# Mutating a minibinder against a DinB family protein

The target is a DinB family protein from a Chloroflexota bacterium.

Target sequence: MPLSGPALPAFETACELIERILAAADGLSADQLDAAPWDESSPLFVLATHAISATEWNFVQVLAGLEVDRSRQAEFDSRAASVSDPQGVLAERWGGARAAIESALAGLSDDAWEAPHYHMFMDKNLSGHELVCRALAHTAEHVGHAEMTRQWLDAQ

Its site is a mostly helical surface, edged by loops and short strands, where small nonpolar side chains lie among charged ones. The binder is a 93-residue helical miniprotein.

Starting binder: MSVLEKYNEFVKDVREEEGGLTLEEYAKFLKDEENRKRLISIREELNKALLENMGDKEKMIALLNAIGISMPVMRHSGVHELLPEDHRDYFIQ

Structure prediction before any mutation:
């Protein structure tokens, strides 16, 4: 079902960004997915889990006003070592998030792009356009983090 | 000079100074306060350009690729502390 207006490029861009993070995680062992280059850095498994969940939250809850059951702490506590198929878990999680984002955008009225939306982490209202830009920028920052972490892993 | 040209010059300076673009080399480059200020300025221009180009996926991707370079090192180098207080949690959503 095709999206229209600003929703289409926003959705396609979000998909491209998340799928680059998943590609950065592809082919790695659980130990590699849980490795971090220094103490405060998040490993790839956490980055992917968090990026998927945060992207879904921004589009589905902040923009579209639909409730998302999210535990941000659980994202940062997640470990590839705790699951038998970490890449499969990430792919399944993304499949669900992608469908929810697409559905939320398909139901969005044109007015939502100009309306104010409260963003709790920024403690202010953003227009739909501003919100989407910041959500995509946040996802892109995690793409950069994930790709450079993979580069570091490949060099070990 | 366009924002993407400014970004490309920034990346070129990091590589020439450090011999490559790795997490460790980038973090070392950003220990210099002027380099940190330069990164923040470029990011502000990229965010503005992104908003101005919503609806154009090719331009959005190019700008978002440039935006992605900053996150891996901001906390490690202390760059996030130079952001306005209301932007410090931007990266932990």
């Amino acid at each position: 079902m095709p999206l229209s207006g600003p929703a289409l490029p926003a959705f396609e861009t979000a998909c491209e960004l998340i799928e680059r993070i998943l590609a950065a995680a592809d082919g790695l062992s659980a130990d590699q997915l849980d490795a971090a280059p220094w103490d405060e850095s998040s490993p790839l498994f956490v980055l992917a889990t968090h990026a998927i969940s945060a992207t879904e939250w921004n589009f589905v809850q902040v923009l579209a006003g639909l409730e998302v059951d999210r535990s941000r702490q659980a994202e940062f506590d997640s470990r590839a070592a705790s699951v038998s198929d970490p890449q499969g878990v990430l792919a399944e999680r993304w499949g669900g998030a992608r469908a929810a984002i697409e559905s939320a955008l398909a139901g969005l009225s044109d007015d939502a792009w100009e309306a104010p939306h409260y963003h709790m982490f920024m403690d202010k209202n953003l227009s739909g356009h501003e919100l989407v830009c910041r959500a995509l920028a946040h996802t892109a920052e995690h793409v950069g983090h994930a790709e450079m972490t993979r580069q570091w892993l490949d060099a070990q | 000079m366009s924002v993407l040209e400014k970004y490309n010059e920034f990346v070129k300076d990091v590589r020439e100074e450090e011999g490559g673009l790795t997490l460790e080399e980038y973090a070392k480059f950003l220990k210099d306060e002027e380099n940190r200020k330069r990164l923040i300025s470029i990011r502000e221009e990229l965010n503005k350009a992104l908003l101005e180009n919503m609806g154009d996926k090719e331009k959005m991707i190019a700008l978002l690729n440039a935006i992605g370079i900053s996150m891996p090192v901001m906390r490690h180098s202390g760059v996030h502390e130079l952001l306005p207080e209301d932007h410090r949690d931007y990266f932990i959503q």

Every structure and every verdict on binding here comes from computation, not measurement. Each trial mutates the best design so far, called the parent.

## Trial 1: P72→L + D89→S

Binder P72, in helix 4, rests against target G144, H145 and M148, while D89, in helix 5, grazes target F121. Predicted target engagement improves greatly, and this design becomes the parent.

L72 keeps the H145 and M148 contacts. S89 meets target M122 and hydrogen-bonds to R134, and binder D86 gains a salt bridge to target K124. Replacing proline may steady the helix, although neither mutation is tested alone.

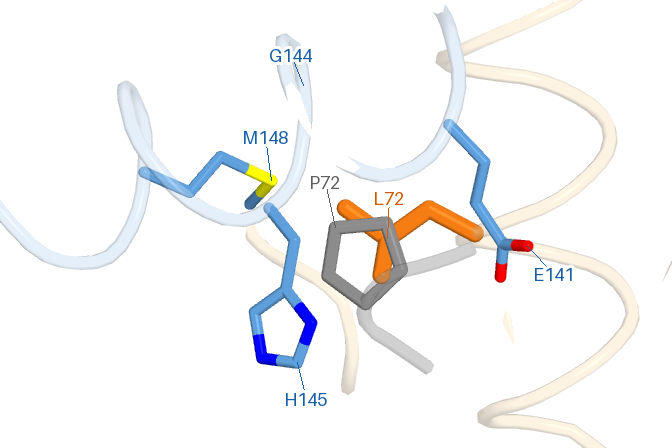
P72→L, with the old side chain gray, the new one orange, and target E141, G144, H145 and M148 blue. In every panel, a dashed line is a polar contact in that particular model; the text counts only contacts that most of the models share.

## Trial 2: L51→P + D86→N

Binder L51, in helix 3, lies against target H129, E130 and C133; D86, in helix 5, forms salt bridges with target K124 and R134. As a result of these mutations, predicted affinity falls sharply, and the parent stays.

The variant cannot be placed reliably, so its contacts are unknown. Proline probably disturbs the helix and asparagine cannot form salt bridges; either could be responsible.

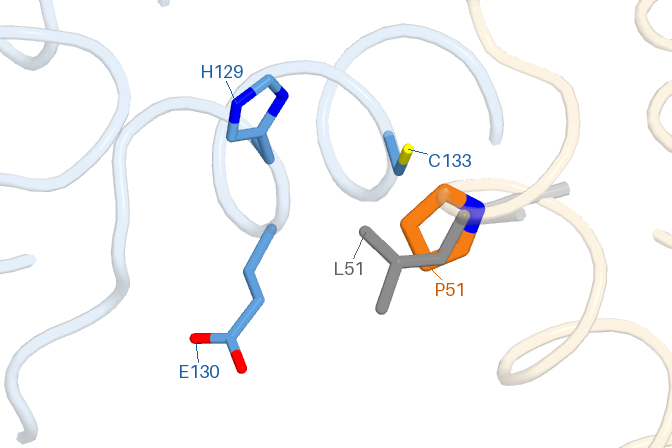
L51→P with target H129, E130 and C133.

## Trial 3: R43→F + N65→D

Binder R43, in helix 3, only brushes target A137, while N65, in helix 4, hydrogen-bonds to target R20. With both mutations in place, the design is predicted to bind better and becomes the parent.

D65 forms a salt bridge with R20, and F43 has no lasting target contact. The charge pair is the likelier explanation, though an indirect contribution from F43 remains possible.

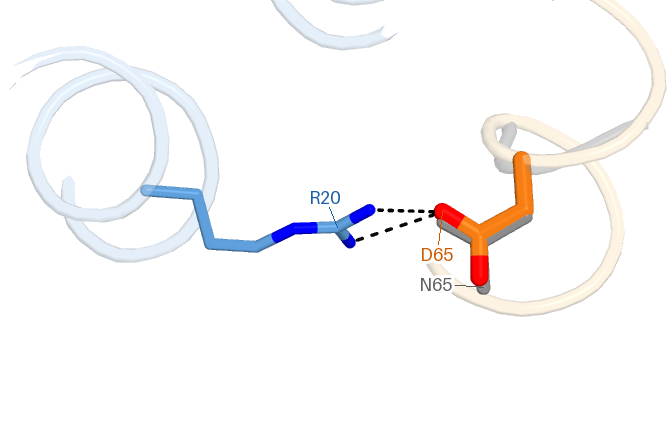
N65→D with target R20.

## Trial 4: M71→R + Q93→I

Binder M71, in helix 4, touches target A137 and E141. The binder's terminal Q93 hydrogen-bonds with target N58, R70, R72 and R134. Modelled engagement is comparable to that of the parent, which is kept.

R71 adds a salt bridge to E141, but I93 loses the hydrogen bonds and merely skims target H50 and R72. A gain may be cancelling a loss.

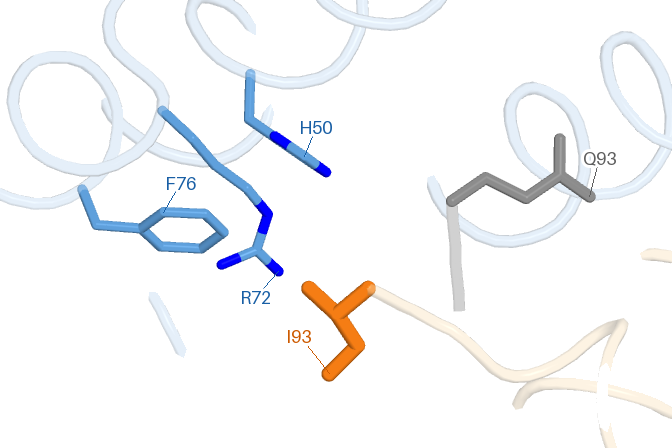
Q93→I near target H50, R72 and F76, with the old binder laid onto the new pose.

## Trial 5: H87→Q + S89→D

In binder helix 5, H87 grazes target R134, while S89 hydrogen-bonds to it and touches M122. Predicted affinity is neither gained nor lost, so the parent stands.

Q87 makes no steady contact. D89 keeps M122 and pairs with target K124, while binder D86 loses both salt bridges, suggesting that charge pairing has mostly been relocated.

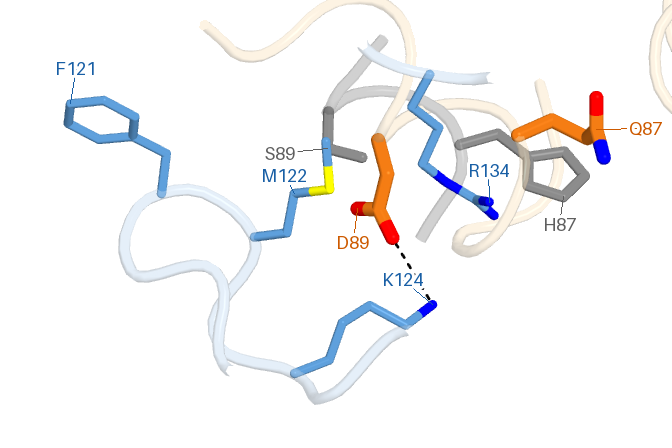
H87→Q + S89→D with target F121, M122, K124 and R134.

## Trial 6: N47→I + D86→E

Binder N47, in helix 3, lightly touches target A137, and D86 bridges target K124 and R134. With these mutations in place, the binder is expected to bind about the same, and neither is kept.

I47 only brushes target C133. E86 retains a backbone hydrogen bond to R134 but neither salt bridge, so those bridges may be dispensable.

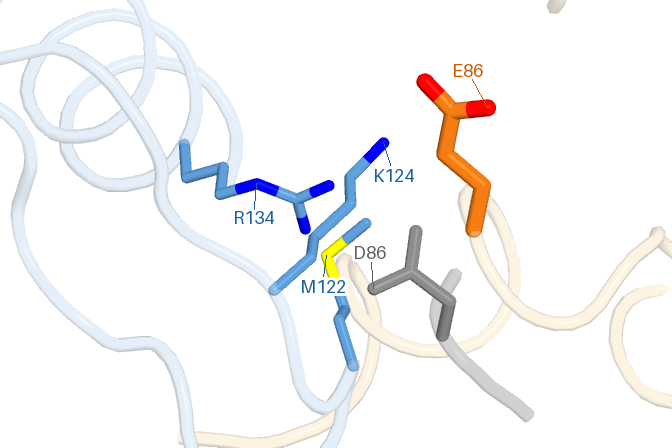
D86→E with target M122, K124 and R134.

## Trial 7: D65→E + S89→D

Binder D65 pairs with target R20, and S89 contacts target M122 and R134. The mutations have little effect on computed engagement, and the parent remains.

E65 preserves the salt bridge and lies along R20, while D89 again exchanges R134 for target K124. Position 65 apparently accepts either length of acidic side chain.

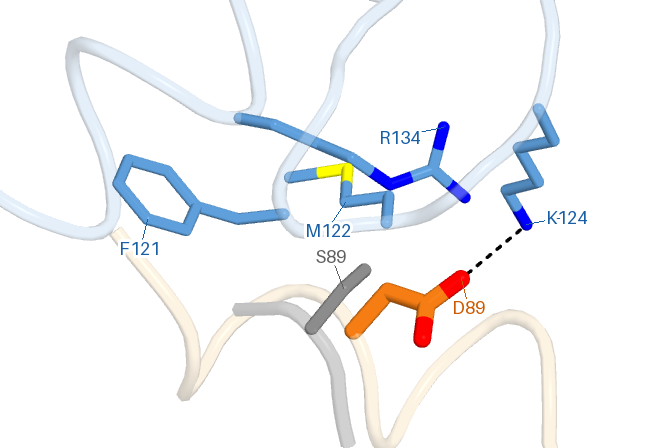
S89→D with target F121, M122, K124 and R134.

## Trial 8: I61→W + G68→A

In binder helix 4, I61 sits against target T13 and E16, and G68 just reaches target A140 and E141. As a result of the pair, predicted affinity drops, and the parent is retained.

W61 keeps the same partners and A68 presses on A140, but binder M60 loses target T13 and binder L72 loses target M148. Added bulk at either position may shift how the helix sits.

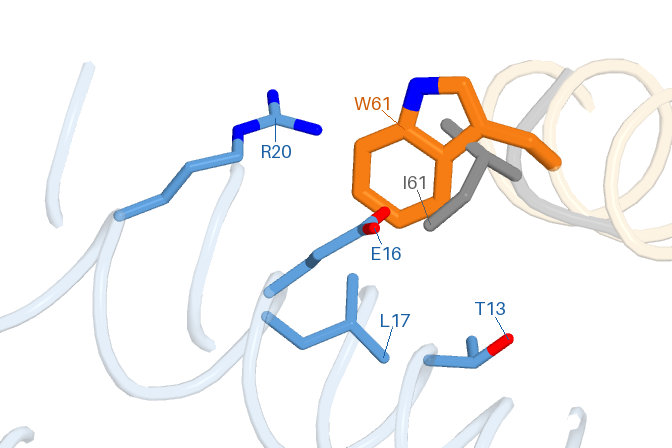
I61→W with target T13, E16, L17 and R20.

## Trial 9: L64→Y + H76→M

Also in helix 4, binder L64 nestles against target L136, A137 and A140, while H76 skims target W38. With both substitutions, the design is predicted to bind worse and is set aside.

Y64 additionally reaches target T13 and hydrogen-bonds to the C133 backbone, and M76 settles against W38. These added contacts do not explain the decline. Perhaps the nonpolar patch accommodates leucine more easily than a larger, hydroxyl-bearing ring.

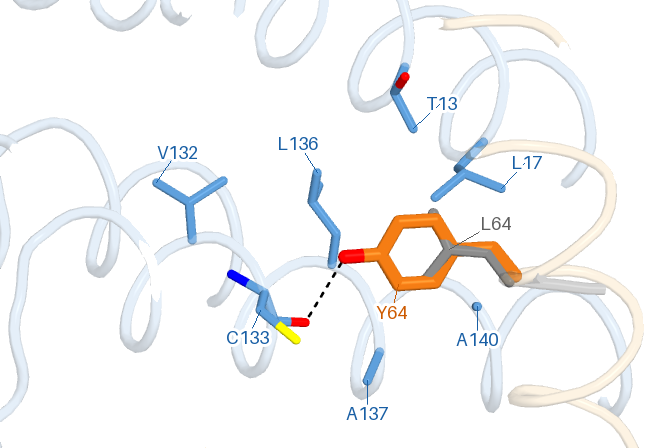
L64→Y with target T13, C133, L136, A137 and A140.

## Trial 10: G55→N + P84→D

Both binder residues lie in loops: G55 grazes target P9, and P84 has no stable partner. Predicted engagement is comparable, leaving the parent in place.

N55 still hardly reaches P9, and D84 finds no partner either. These positions seem peripheral to the interface.

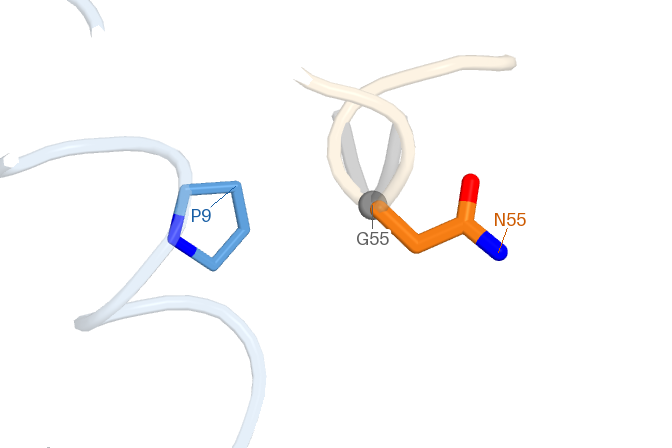
G55→N with target P9.

## Trial 11: M71→E + H87→E

Binder M71 covers target A137 and E141, while H87 brushes target R134. Computed affinity neither rises nor falls appreciably, and the parent is kept.

E71 forms a salt bridge with R134 but sits near the like-charged E141; E87 has no steady contact. Binder D86 and S89 lose their bonds to R134, so the new bridge may only offset its costs.

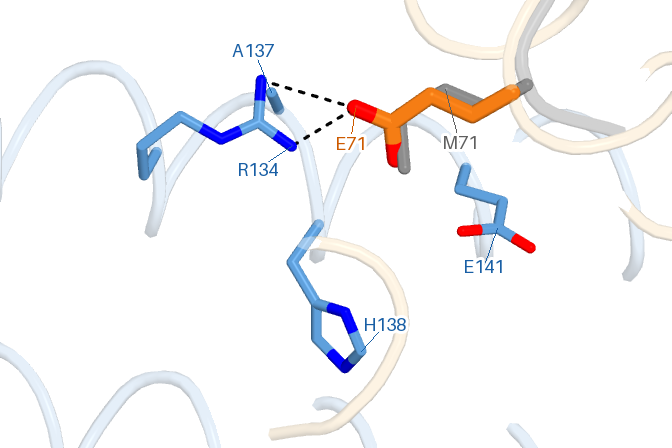
M71→E with target R134, A137, H138 and E141.

## Trial 12: L50→V + R75→Y

Binder L50, in helix 3, leans on target C133, and R75, in helix 4, forms a salt bridge with target E141. With these mutations in place, modelled binding is weaker, and the parent stays.

V50 still touches C133, while Y75 has no lasting contact, and binder M60, F91 and Q93 each give up an interaction. Valine, shorter and less suited to helices, may loosen the packing, but its effect cannot be separated from the tyrosine's.

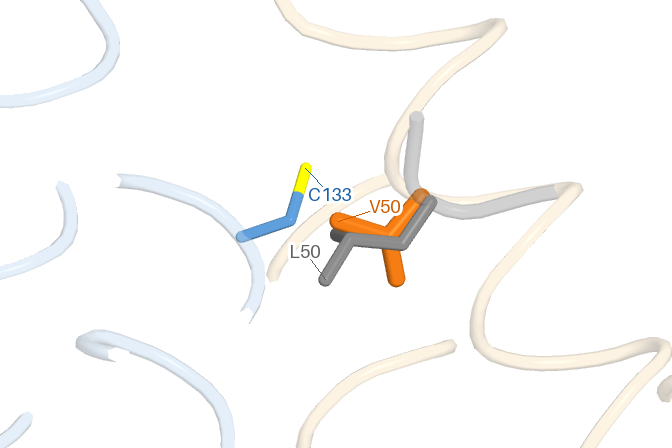
L50→V with target C133.

## Trial 13: H76→F + Q93→M

Binder H76 grazes target W38, while Q93 hydrogen-bonds with target N58, R70, R72 and R134. Predicted engagement is about level with the parent's, so neither mutation is adopted.

F76 rests on W38. M93 keeps the backbone hydrogen bonds to R70 and R72 and lies against target H119, R134, A135 and H138. Extra packing may compensate for the lost side-chain hydrogen bonds.

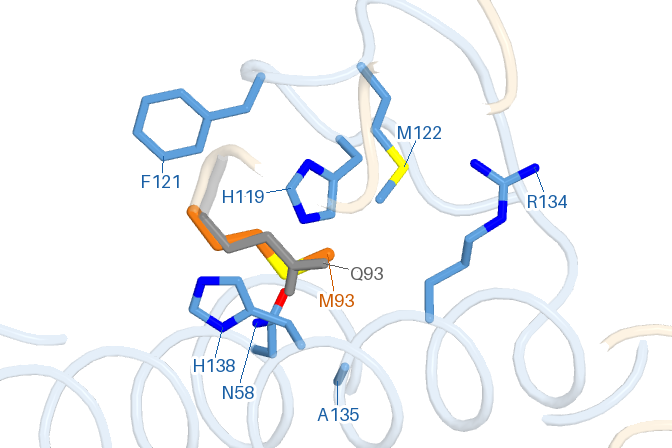
Q93→M with target N58, H119, R134, A135 and H138.

## Trial 14: L72→V + R75→H

Binder L72 touches target H145 and M148, and R75 pairs with target E141. The mutations leave expected affinity essentially unchanged, and the parent stands.

V72 keeps both partners and adds target E141 and G144, while H75 makes no steady contact. The R75 bridge thus seems replaceable, and its loss alone may not explain trial 12.

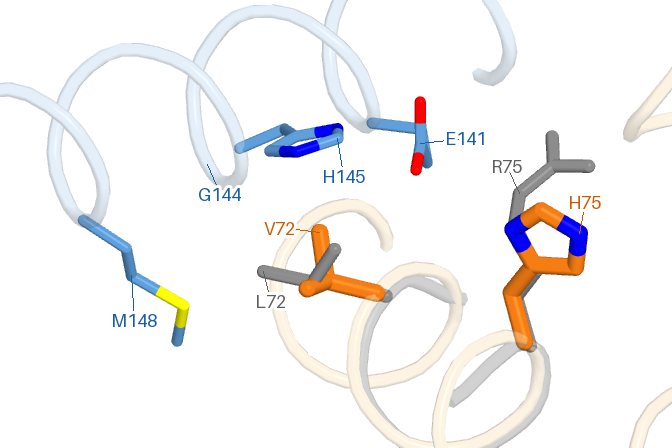
L72→V + R75→H with target E141, G144, H145 and M148.

## Trial 15: H87→Y + S89→D

Binder H87 lies at the edge of target R134, and S89 contacts both R134 and M122. With the pair in place, the binder is predicted to bind much as before, and the parent is retained.

Y87 finds no stable partner. D89 pairs with target K124 while binder D86 loses its salt bridge to R134, again suggesting an even trade.

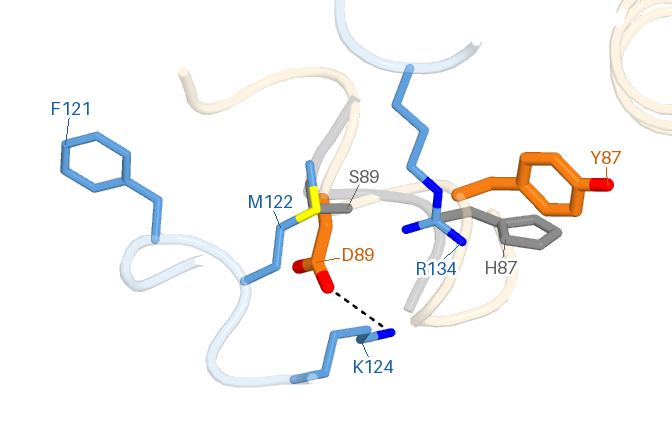
H87→Y + S89→D with target F121, M122, K124 and R134.

## Final design: R43→F + N65→D + P72→L + D89→S

The best design comes from trial 3. It is predicted to bind far better than the start, with a confidently modelled interface.

Final binder: MSVLEKYNEFVKDVREEEGGLTLEEYAKFLKDEENRKRLISIFEELNKALLENMGDKEKMIALLDAIGISMLVMRHSGVHELLPEDHRSYFIQ

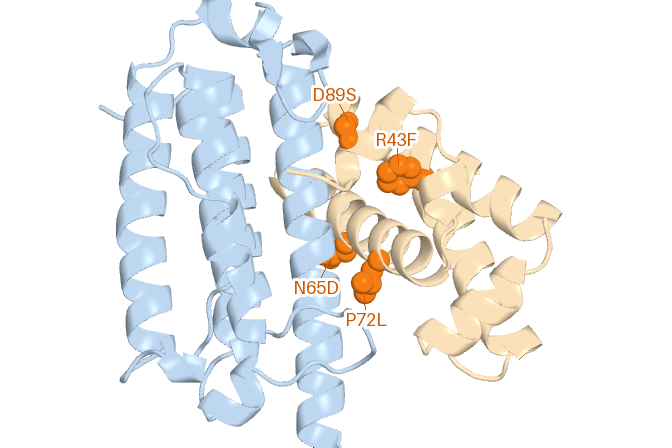
The final complex, with the target pale blue, the binder pale orange and the mutated side chains as orange spheres.

## What this target wants from a binder

The predictions favor a core of medium-sized nonpolar side chains: binder L50, L51 and M54 around target C133, I61 against target T13 and E16, and L64 on target L136, A137 and A140. Leucine or valine suits binder position 72, facing target H145 and M148.

Around that core, they favor an acidic residue at binder position 65, opposite target R20. Serine or aspartate serves at 89, beside target M122, and glutamine or methionine at 93 preserves the tail's backbone hydrogen bonds. Binder positions 55, 71, 84 and 87 appear tolerant.

They argue against proline in helix 3, a shorter side chain at 50, and large aromatics at 61 or 64, although each was tried alongside another mutation. Rearranging salt bridges around target K124 and R134 brings no predicted gain over the final design.